# Side-chain preferences of a minibinder against glutamyl-tRNA reductase

The target was this sequence from Shewanella glutamyl-tRNA reductase: MNSKRSNEAVHDGSDLWLINEAIDLCQAGQLFYSQATKGAIDYNIKRIFGHMAEVRKGMLSRLTALFKQVEPRYPRVVESIGHLTPPLSPYYAEAEKAMAQNRMTKAIKVLIAAEQYVLSRLKLAAKRANSQRVTRQLAEGIAWLQISCDSMKNLPLNE

The starting design was a 63-residue minibinder: SNPRLDAILDKFDTDPEEAYKELLKLRKEAIKKGDKELAFDSKRQLYYYKYRYADLGFPDVEN

A model of the two together, with the target as the first chain:
Amino acid sequence: MNSKRSNEAVHDGSDLWLINEAIDLCQAGQLFYSQATKGAIDYNIKRIFGHMAEVRKGMLSRLTALFKQVEPRYPRVVESIGHLTPPLSPYYAEAEKAMAQNRMTKAIKVLIAAEQYVLSRLKLAAKRANSQRVTRQLAEGIAWLQISCDSMKNLPLNE
Amino acid sequence: SNPRLDAILDKFDTDPEEAYKELLKLRKEAIKKGDKELAFDSKRQLYYYKYRYADLGFPDVEN
Repeated sequence: MNSKRSNEAVHDGSDLWLINEAIDLCQAGQLFYSQATKGAIDYNIKRIFGHMAEVRKGMLSRLTALFKQVEPRYPRVVESIGHLTPPLSPYYAEAEKAMAQNRMTKAIKVLIAAEQYVLSRLKLAAKRANSQRVTRQLAEGIAWLQISCDSMKNLPLNE
Repeated sequence: SNPRLDAILDKFDTDPEEAYKELLKLRKEAIKKGDKELAFDSKRQLYYYKYRYADLGFPDVEN
């Protein structure tokens, strides 16, 4: 049974909050990984960090387009969202610190935890979304991020 | 593209539960054959459909 398809989206405005959270999560990671890949010396780490940044760039483009398609109908929701400052991610700050200390193994372990958190939030958003279009965009991003996280887990790490 | 994978993906429109079972089987076969590209593509599609159809409670993707 496809309950989301059989009903009109009752509150596309509620989906705007879900899309905004996904955008915030992607922006934080995109900023981190785009800089981290530039600084990484190990080819495999550099490649994985680059892929993490590219997946987020694609997600941001699609989610932003979707937000713009829905936002004209809910100007008060958009105004409320626009007054929020996205929370800083303590995971990426800790990973940056570890990388600055030349502790790449610790940084990768912190980043795996960060990506598991991001995935948990996106998976919850996909479950809660009322619009099939929102669900499909989130599911696509979740799939690529999960693949990237699996690759990061498989990195040969020294202790 | 892989024709068997494409046929399974087309089936998601009409019978998503059966399609997911077939996709799990295809991935297991790809791993046994050492077909790394099919194993990768199948894994990504399993992740996608698990969350596209979250209401159906599809089983987790094994590593």

The site was a helical surface of the target, where Ala139, Ile142, Ala143, Trp144 and Ile147 lay among the charged Lys123, Arg136, Glu140 and Asp150. The binder faced it with its third helix. All structures and binding outcomes described here came from a prediction model, and none was measured. Each trial altered the current lead, the best design so far, and was compared with it.

## The C-terminus and the third helix

Trial 1 made the substitution N63Q at the binder's C-terminus, where Asn63 had no stable contact with the target. Our model estimated that it boosted binding, and the variant became the current lead. Gln63 only grazed target Asp150. Its extra methylene may have helped it reach, but so faint a contact explained little.

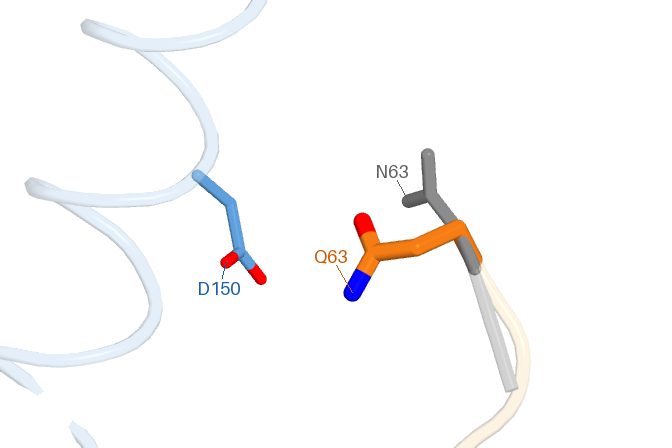
N63Q beside target Asp150, with the old side chain in gray, the new one in orange and the target in blue. Each close-up shows one of several predicted models, with close polar atoms joined by dashes; the text counts only contacts that most of the models share.

Trial 2 combined F40L and R44E in the third helix, where both original residues rested against target Trp144 and Ile147. Predicted binding fell far below that of the current lead, and the binder could not be placed reliably. A smaller side chain and a reversed charge may have disrupted the covering of this hydrophobic patch, although the trial did not separate their effects.

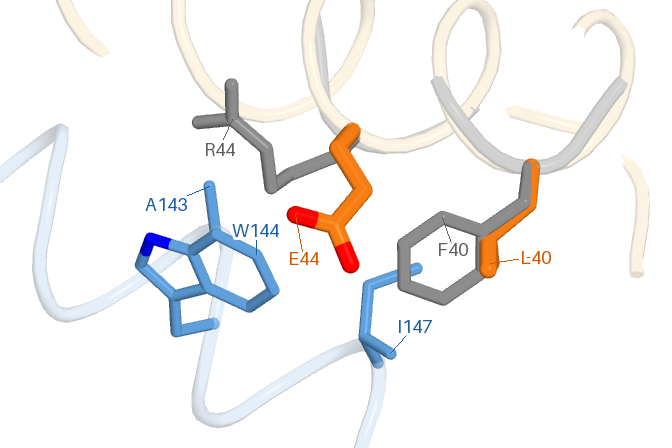
F40L and R44E, laid onto the earlier pose, near target Ala143, Trp144 and Ile147.

Trial 3 paired Y51L with Q63H. Binder Tyr51 had hydrogen-bonded to target Lys123 and packed against it, Ala139 and Ile142, while Gln63 brushed target Asp150. The variant was predicted to hold the target much less firmly. His63 stayed marginal, and Leu51 kept the packing partners and added target Ala126 and Lys127, but lost the hydrogen bond. That loss was a plausible cause, though neither substitution was tested alone.

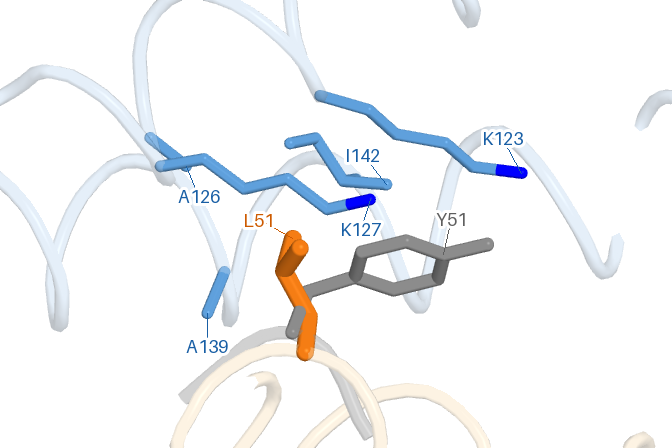
Y51L among target Lys123, Ala126, Lys127, Ala139 and Ile142.

Trial 4 introduced R44K and Y48Q, replacing the arginine on target Trp144 and Ile147 and the tyrosine on target Ala139 and Glu140. For modelled binding, the pair was strongly detrimental. Of those partners, Lys44 retained only Trp144, and Gln48 only Glu140. Since charge was conserved, the loss of flat packing surfaces, the guanidinium group or the aromatic ring, was the likelier reason.

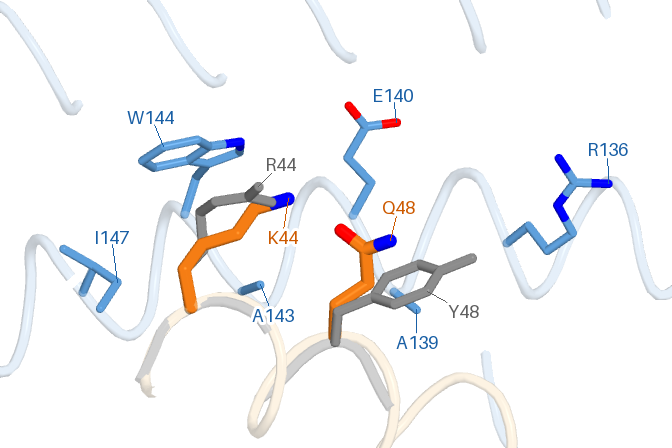
R44K and Y48Q with target Ala139, Glu140, Trp144 and Ile147.

Trial 5 tested Y48R alone, again removing the ring that lay on target Ala139 and Glu140. The model estimated that it greatly diminished binding. Arg48 formed a salt bridge with target Glu140 but lost the tyrosine's packing. A surface ion pair competes with water, and this one apparently could not compensate.

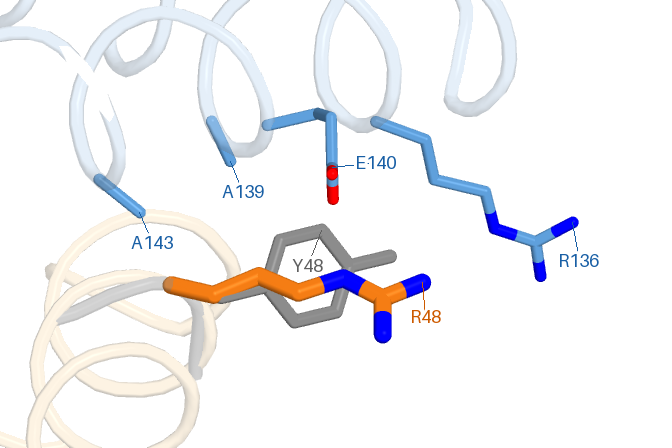
Y48R near target Arg136, Ala139, Glu140 and Ala143.

Trial 6 combined Y48V with R52E. Binder Tyr48 had covered target Ala139 and Glu140, while Arg52 lay against the like-charged target Arg136. Computed binding was sharply down on the current lead. Glu52 made a salt bridge with target Arg136 and a hydrogen bond to Gln132. Val48 touched target Arg136 and Glu140 but not Ala139, and binder Lys43 lost its packing against target Ile147. The lost packing may have outweighed the improved charge pairing.

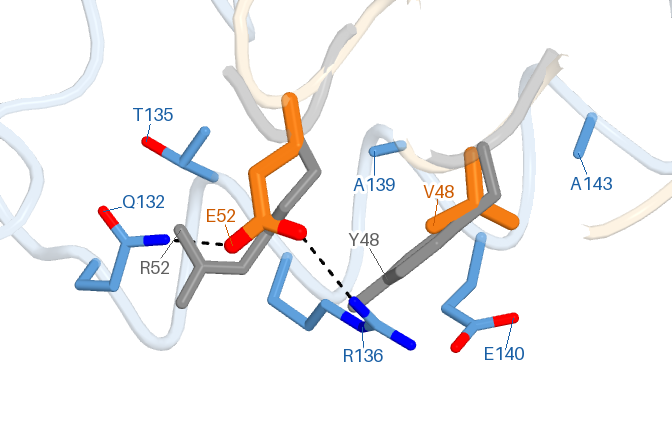
Y48V and R52E with target Gln132, Arg136, Ala139 and Glu140.

Trial 7 made the single substitution R52Y, replacing the arginine beside target Arg136. The binder was predicted to hold the target more firmly, and R52Y joined N63Q in the current lead. Tyr52 lay against target Thr135 and Arg136 and hydrogen-bonded to Gln132, and binder Tyr48 also gained contact with Arg136. A neutral ring probably relieved the repulsion while giving the target's arginine a broad surface to rest on.

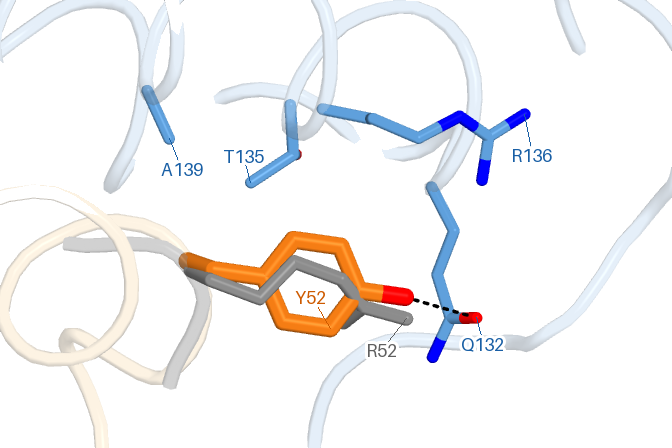
R52Y beside target Gln132, Thr135, Arg136 and Ala139.

Trial 8, Y51F, removed the hydroxyl from Tyr51, which in this lead hydrogen-bonded to target Lys123 and packed against it and Ile142. The substitution was highly detrimental to predicted binding. Phe51 kept that packing and added target Ala126, Lys127 and Ala139, but made no hydrogen bond. Binder Tyr48 and Ala54 also lost contact with target Arg136 and Lys127, respectively. As with leucine, added packing did not rescue the variant, suggesting that the hydroxyl helped to position the helix.

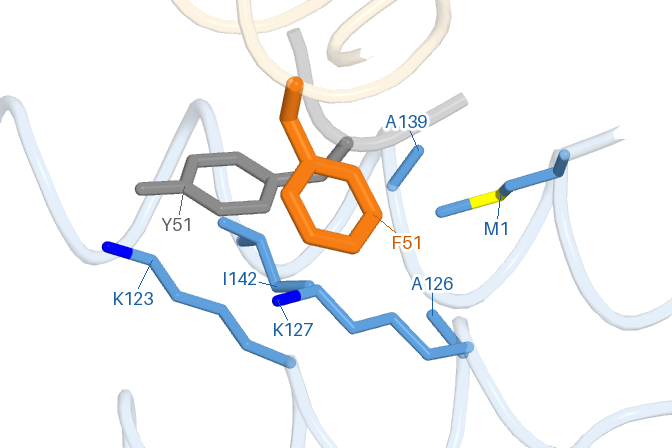
Y51F among target Lys123, Ala126, Lys127, Ala139 and Ile142.

## The helices behind the binding face

Trial 9 reversed a charge in the binder's first helix with D10K, where Asp10 made no persistent target contact. Our model estimated that binding was essentially unchanged, and the substitution was not kept. Lys10 likewise stayed clear of the target, which probably explained the indifference.

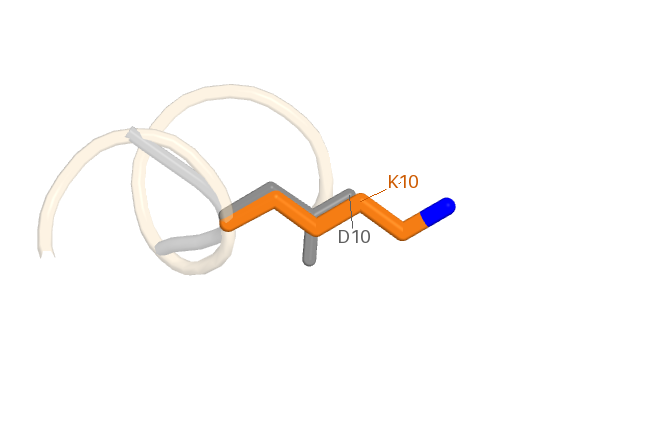
D10K on the binder, with no target residue near enough to draw.

Trial 10 placed L24Q and K25A in the second helix, where neither original residue had a lasting target contact. Predicted binding went up, and both substitutions entered the current lead. Neither new residue engaged the target, although binder Arg44 gained packing against target Ala143. The effect was presumably indirect; the contacts did not clearly explain it, and neither substitution could be credited alone.

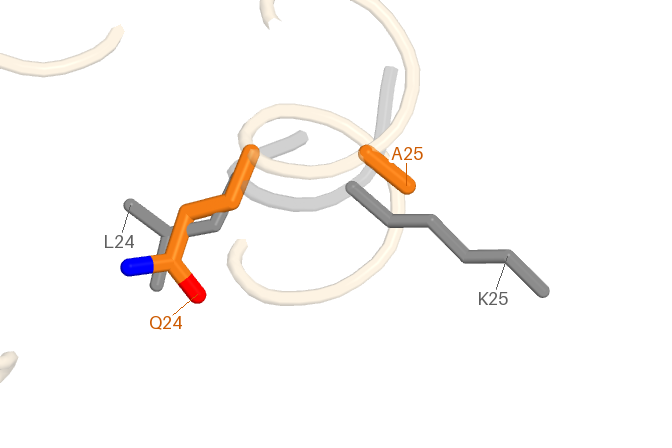
L24Q and K25A on the binder, with no target residue near enough to draw.

## The N-terminus and the binding face

Trial 11 combined N2D, at a loop residue without stable target contact, and Y51W, at the tyrosine that touched target Lys123 and Ile142. The binder was expected to hold the target far less firmly, and no dependable bound arrangement emerged. Tryptophan is bulkier and lacks the hydroxyl, so it was the likelier cause, but a contribution from Asp2 could not be excluded.

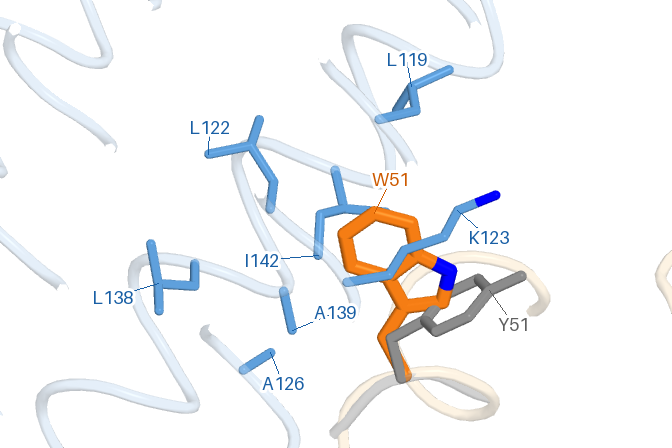
Y51W, laid onto the earlier pose, near target Leu122, Lys123, Leu138 and Ile142.

Trial 12, F40A, removed a ring that rested on target Trp144 and Ile147. For computed binding it was roughly neutral, and the current lead kept Phe40. Ala40 had no consistent target contact, while binder Tyr53 newly touched target Asn2. The ring seemed dispensable, perhaps because binder Arg44 covered the same residues, which pointed to R44E as the more damaging change in trial 2.

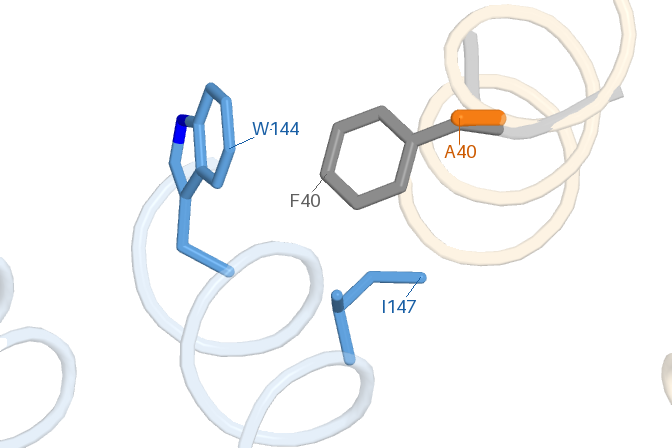
F40A beside target Trp144 and Ile147.

Trial 13 joined Y48W to Y52Q. Binder Tyr48 had contacted target Arg136, Ala139 and Glu140, and Tyr52 had lain on target Thr135 and Arg136. The model estimated that the pair severely diminished binding, and it gave no trustworthy placement of the binder. Changing both rings around target Arg136 may have undone their joint fit.

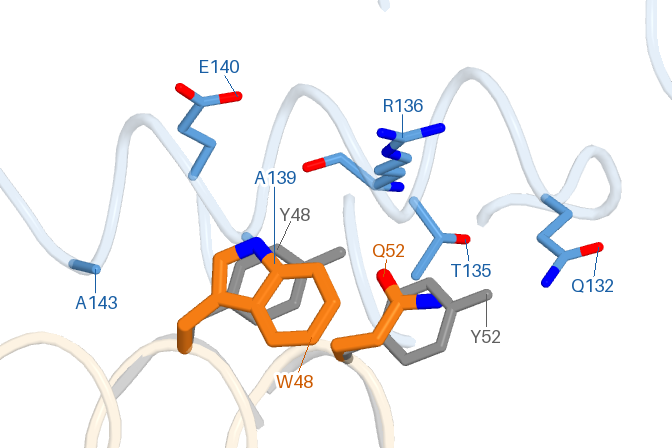
Y48W and Y52Q with target Thr135, Arg136, Ala139 and Glu140.

Trial 14 made Y48W alone, at the same contact with target Arg136, Ala139 and Glu140. Predicted binding was down against the current lead, though less steeply than with the pair. Trp48 kept those partners, added target Ala143 and hydrogen-bonded to Glu140, so the contacts did not explain the decline. The larger ring may have fitted less comfortably, and the comparison implied that Y52Q had added to the previous loss.

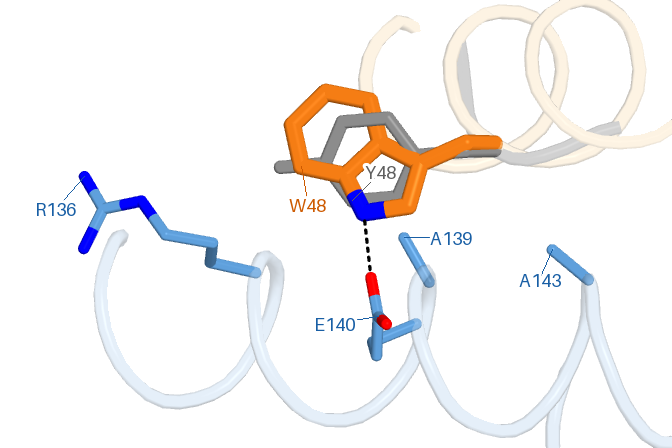
Y48W near target Arg136, Ala139, Glu140 and Ala143.

Trial 15, R44V, shortened the side chain that spanned target Ala143, Trp144 and Ile147. The modelled binder held the target much less firmly. Val44 still touched target Trp144 and Ile147 but no longer reached Ala143. Hydrophobicity alone appeared insufficient; arginine's length and its guanidinium group, which can interact favorably with aromatic rings, may both have mattered.

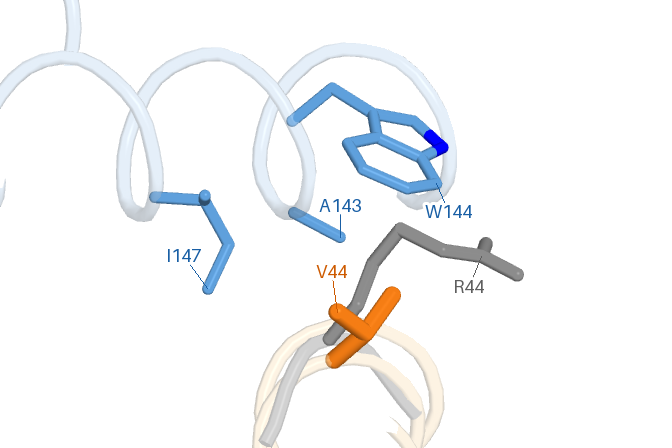
R44V against target Ala143, Trp144 and Ile147.

Trial 16 introduced S42A at a third-helix position with no regular target contact. It was about neutral for predicted binding and was not carried forward. Ala42 also stayed out of the interface, and alanine's greater helix propensity apparently offered little.

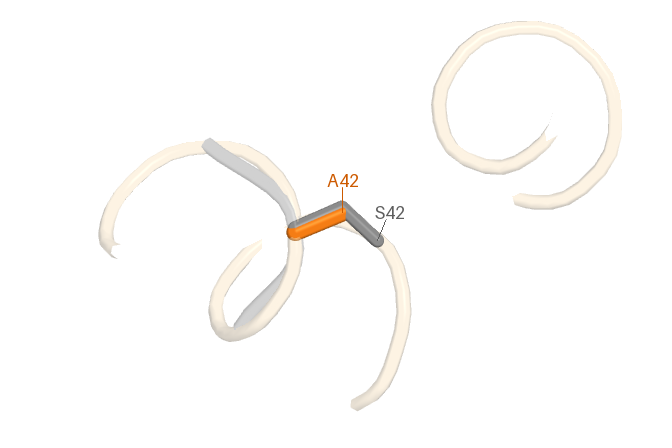
S42A on the binder, with no target residue near enough to draw.

## The interface as a whole

The best design was the lead from trial 10, carrying L24Q, K25A, R52Y and N63Q. It ranked far above the start in predicted binding, and its interface was modelled with confidence.

Its sequence was: SNPRLDAILDKFDTDPEEAYKELQALRKEAIKKGDKELAFDSKRQLYYYKYYYADLGFPDVEQ

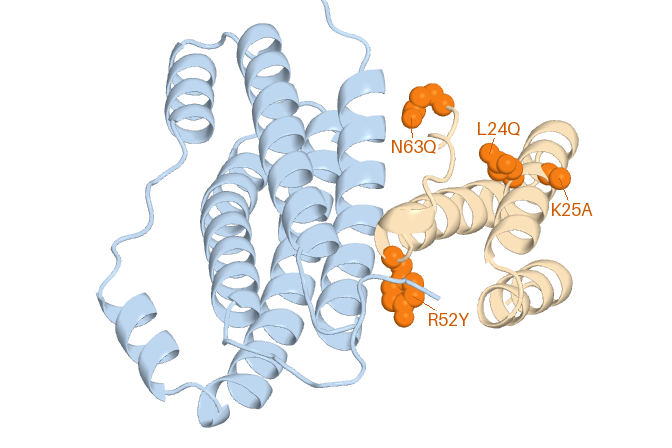
The final complex, with the target in pale blue, the binder in pale orange and side chains differing from the start as orange spheres.

The predictions favored a tyrosine-rich face on the binder's third helix. Position 51 called for tyrosine, with its ring on target Ile142 and its hydroxyl bonded to Lys123. Position 48 also favored tyrosine, lying across target Arg136, Ala139 and Glu140. At position 52, tyrosine was preferred to arginine beside target Thr135 and Arg136, although its hydrogen bond to Gln132 did not persist in the final model. Position 44 favored arginine, spanning target Ala143, Trp144 and Ile147.

Binder Lys43 and Tyr47 both packed against target Ile147 and engaged Asp150, through a salt bridge and a hydrogen bond respectively, but neither was varied. Binder Phe40 lay in the interface yet tolerated alanine. The predictions argued against shortening Arg44, removing the hydroxyl of Tyr51, replacing or enlarging the ring of Tyr48, and placing a positive charge at position 52. Extra contacts made by a replacement did not, in these models, make up for losing one of those tyrosines.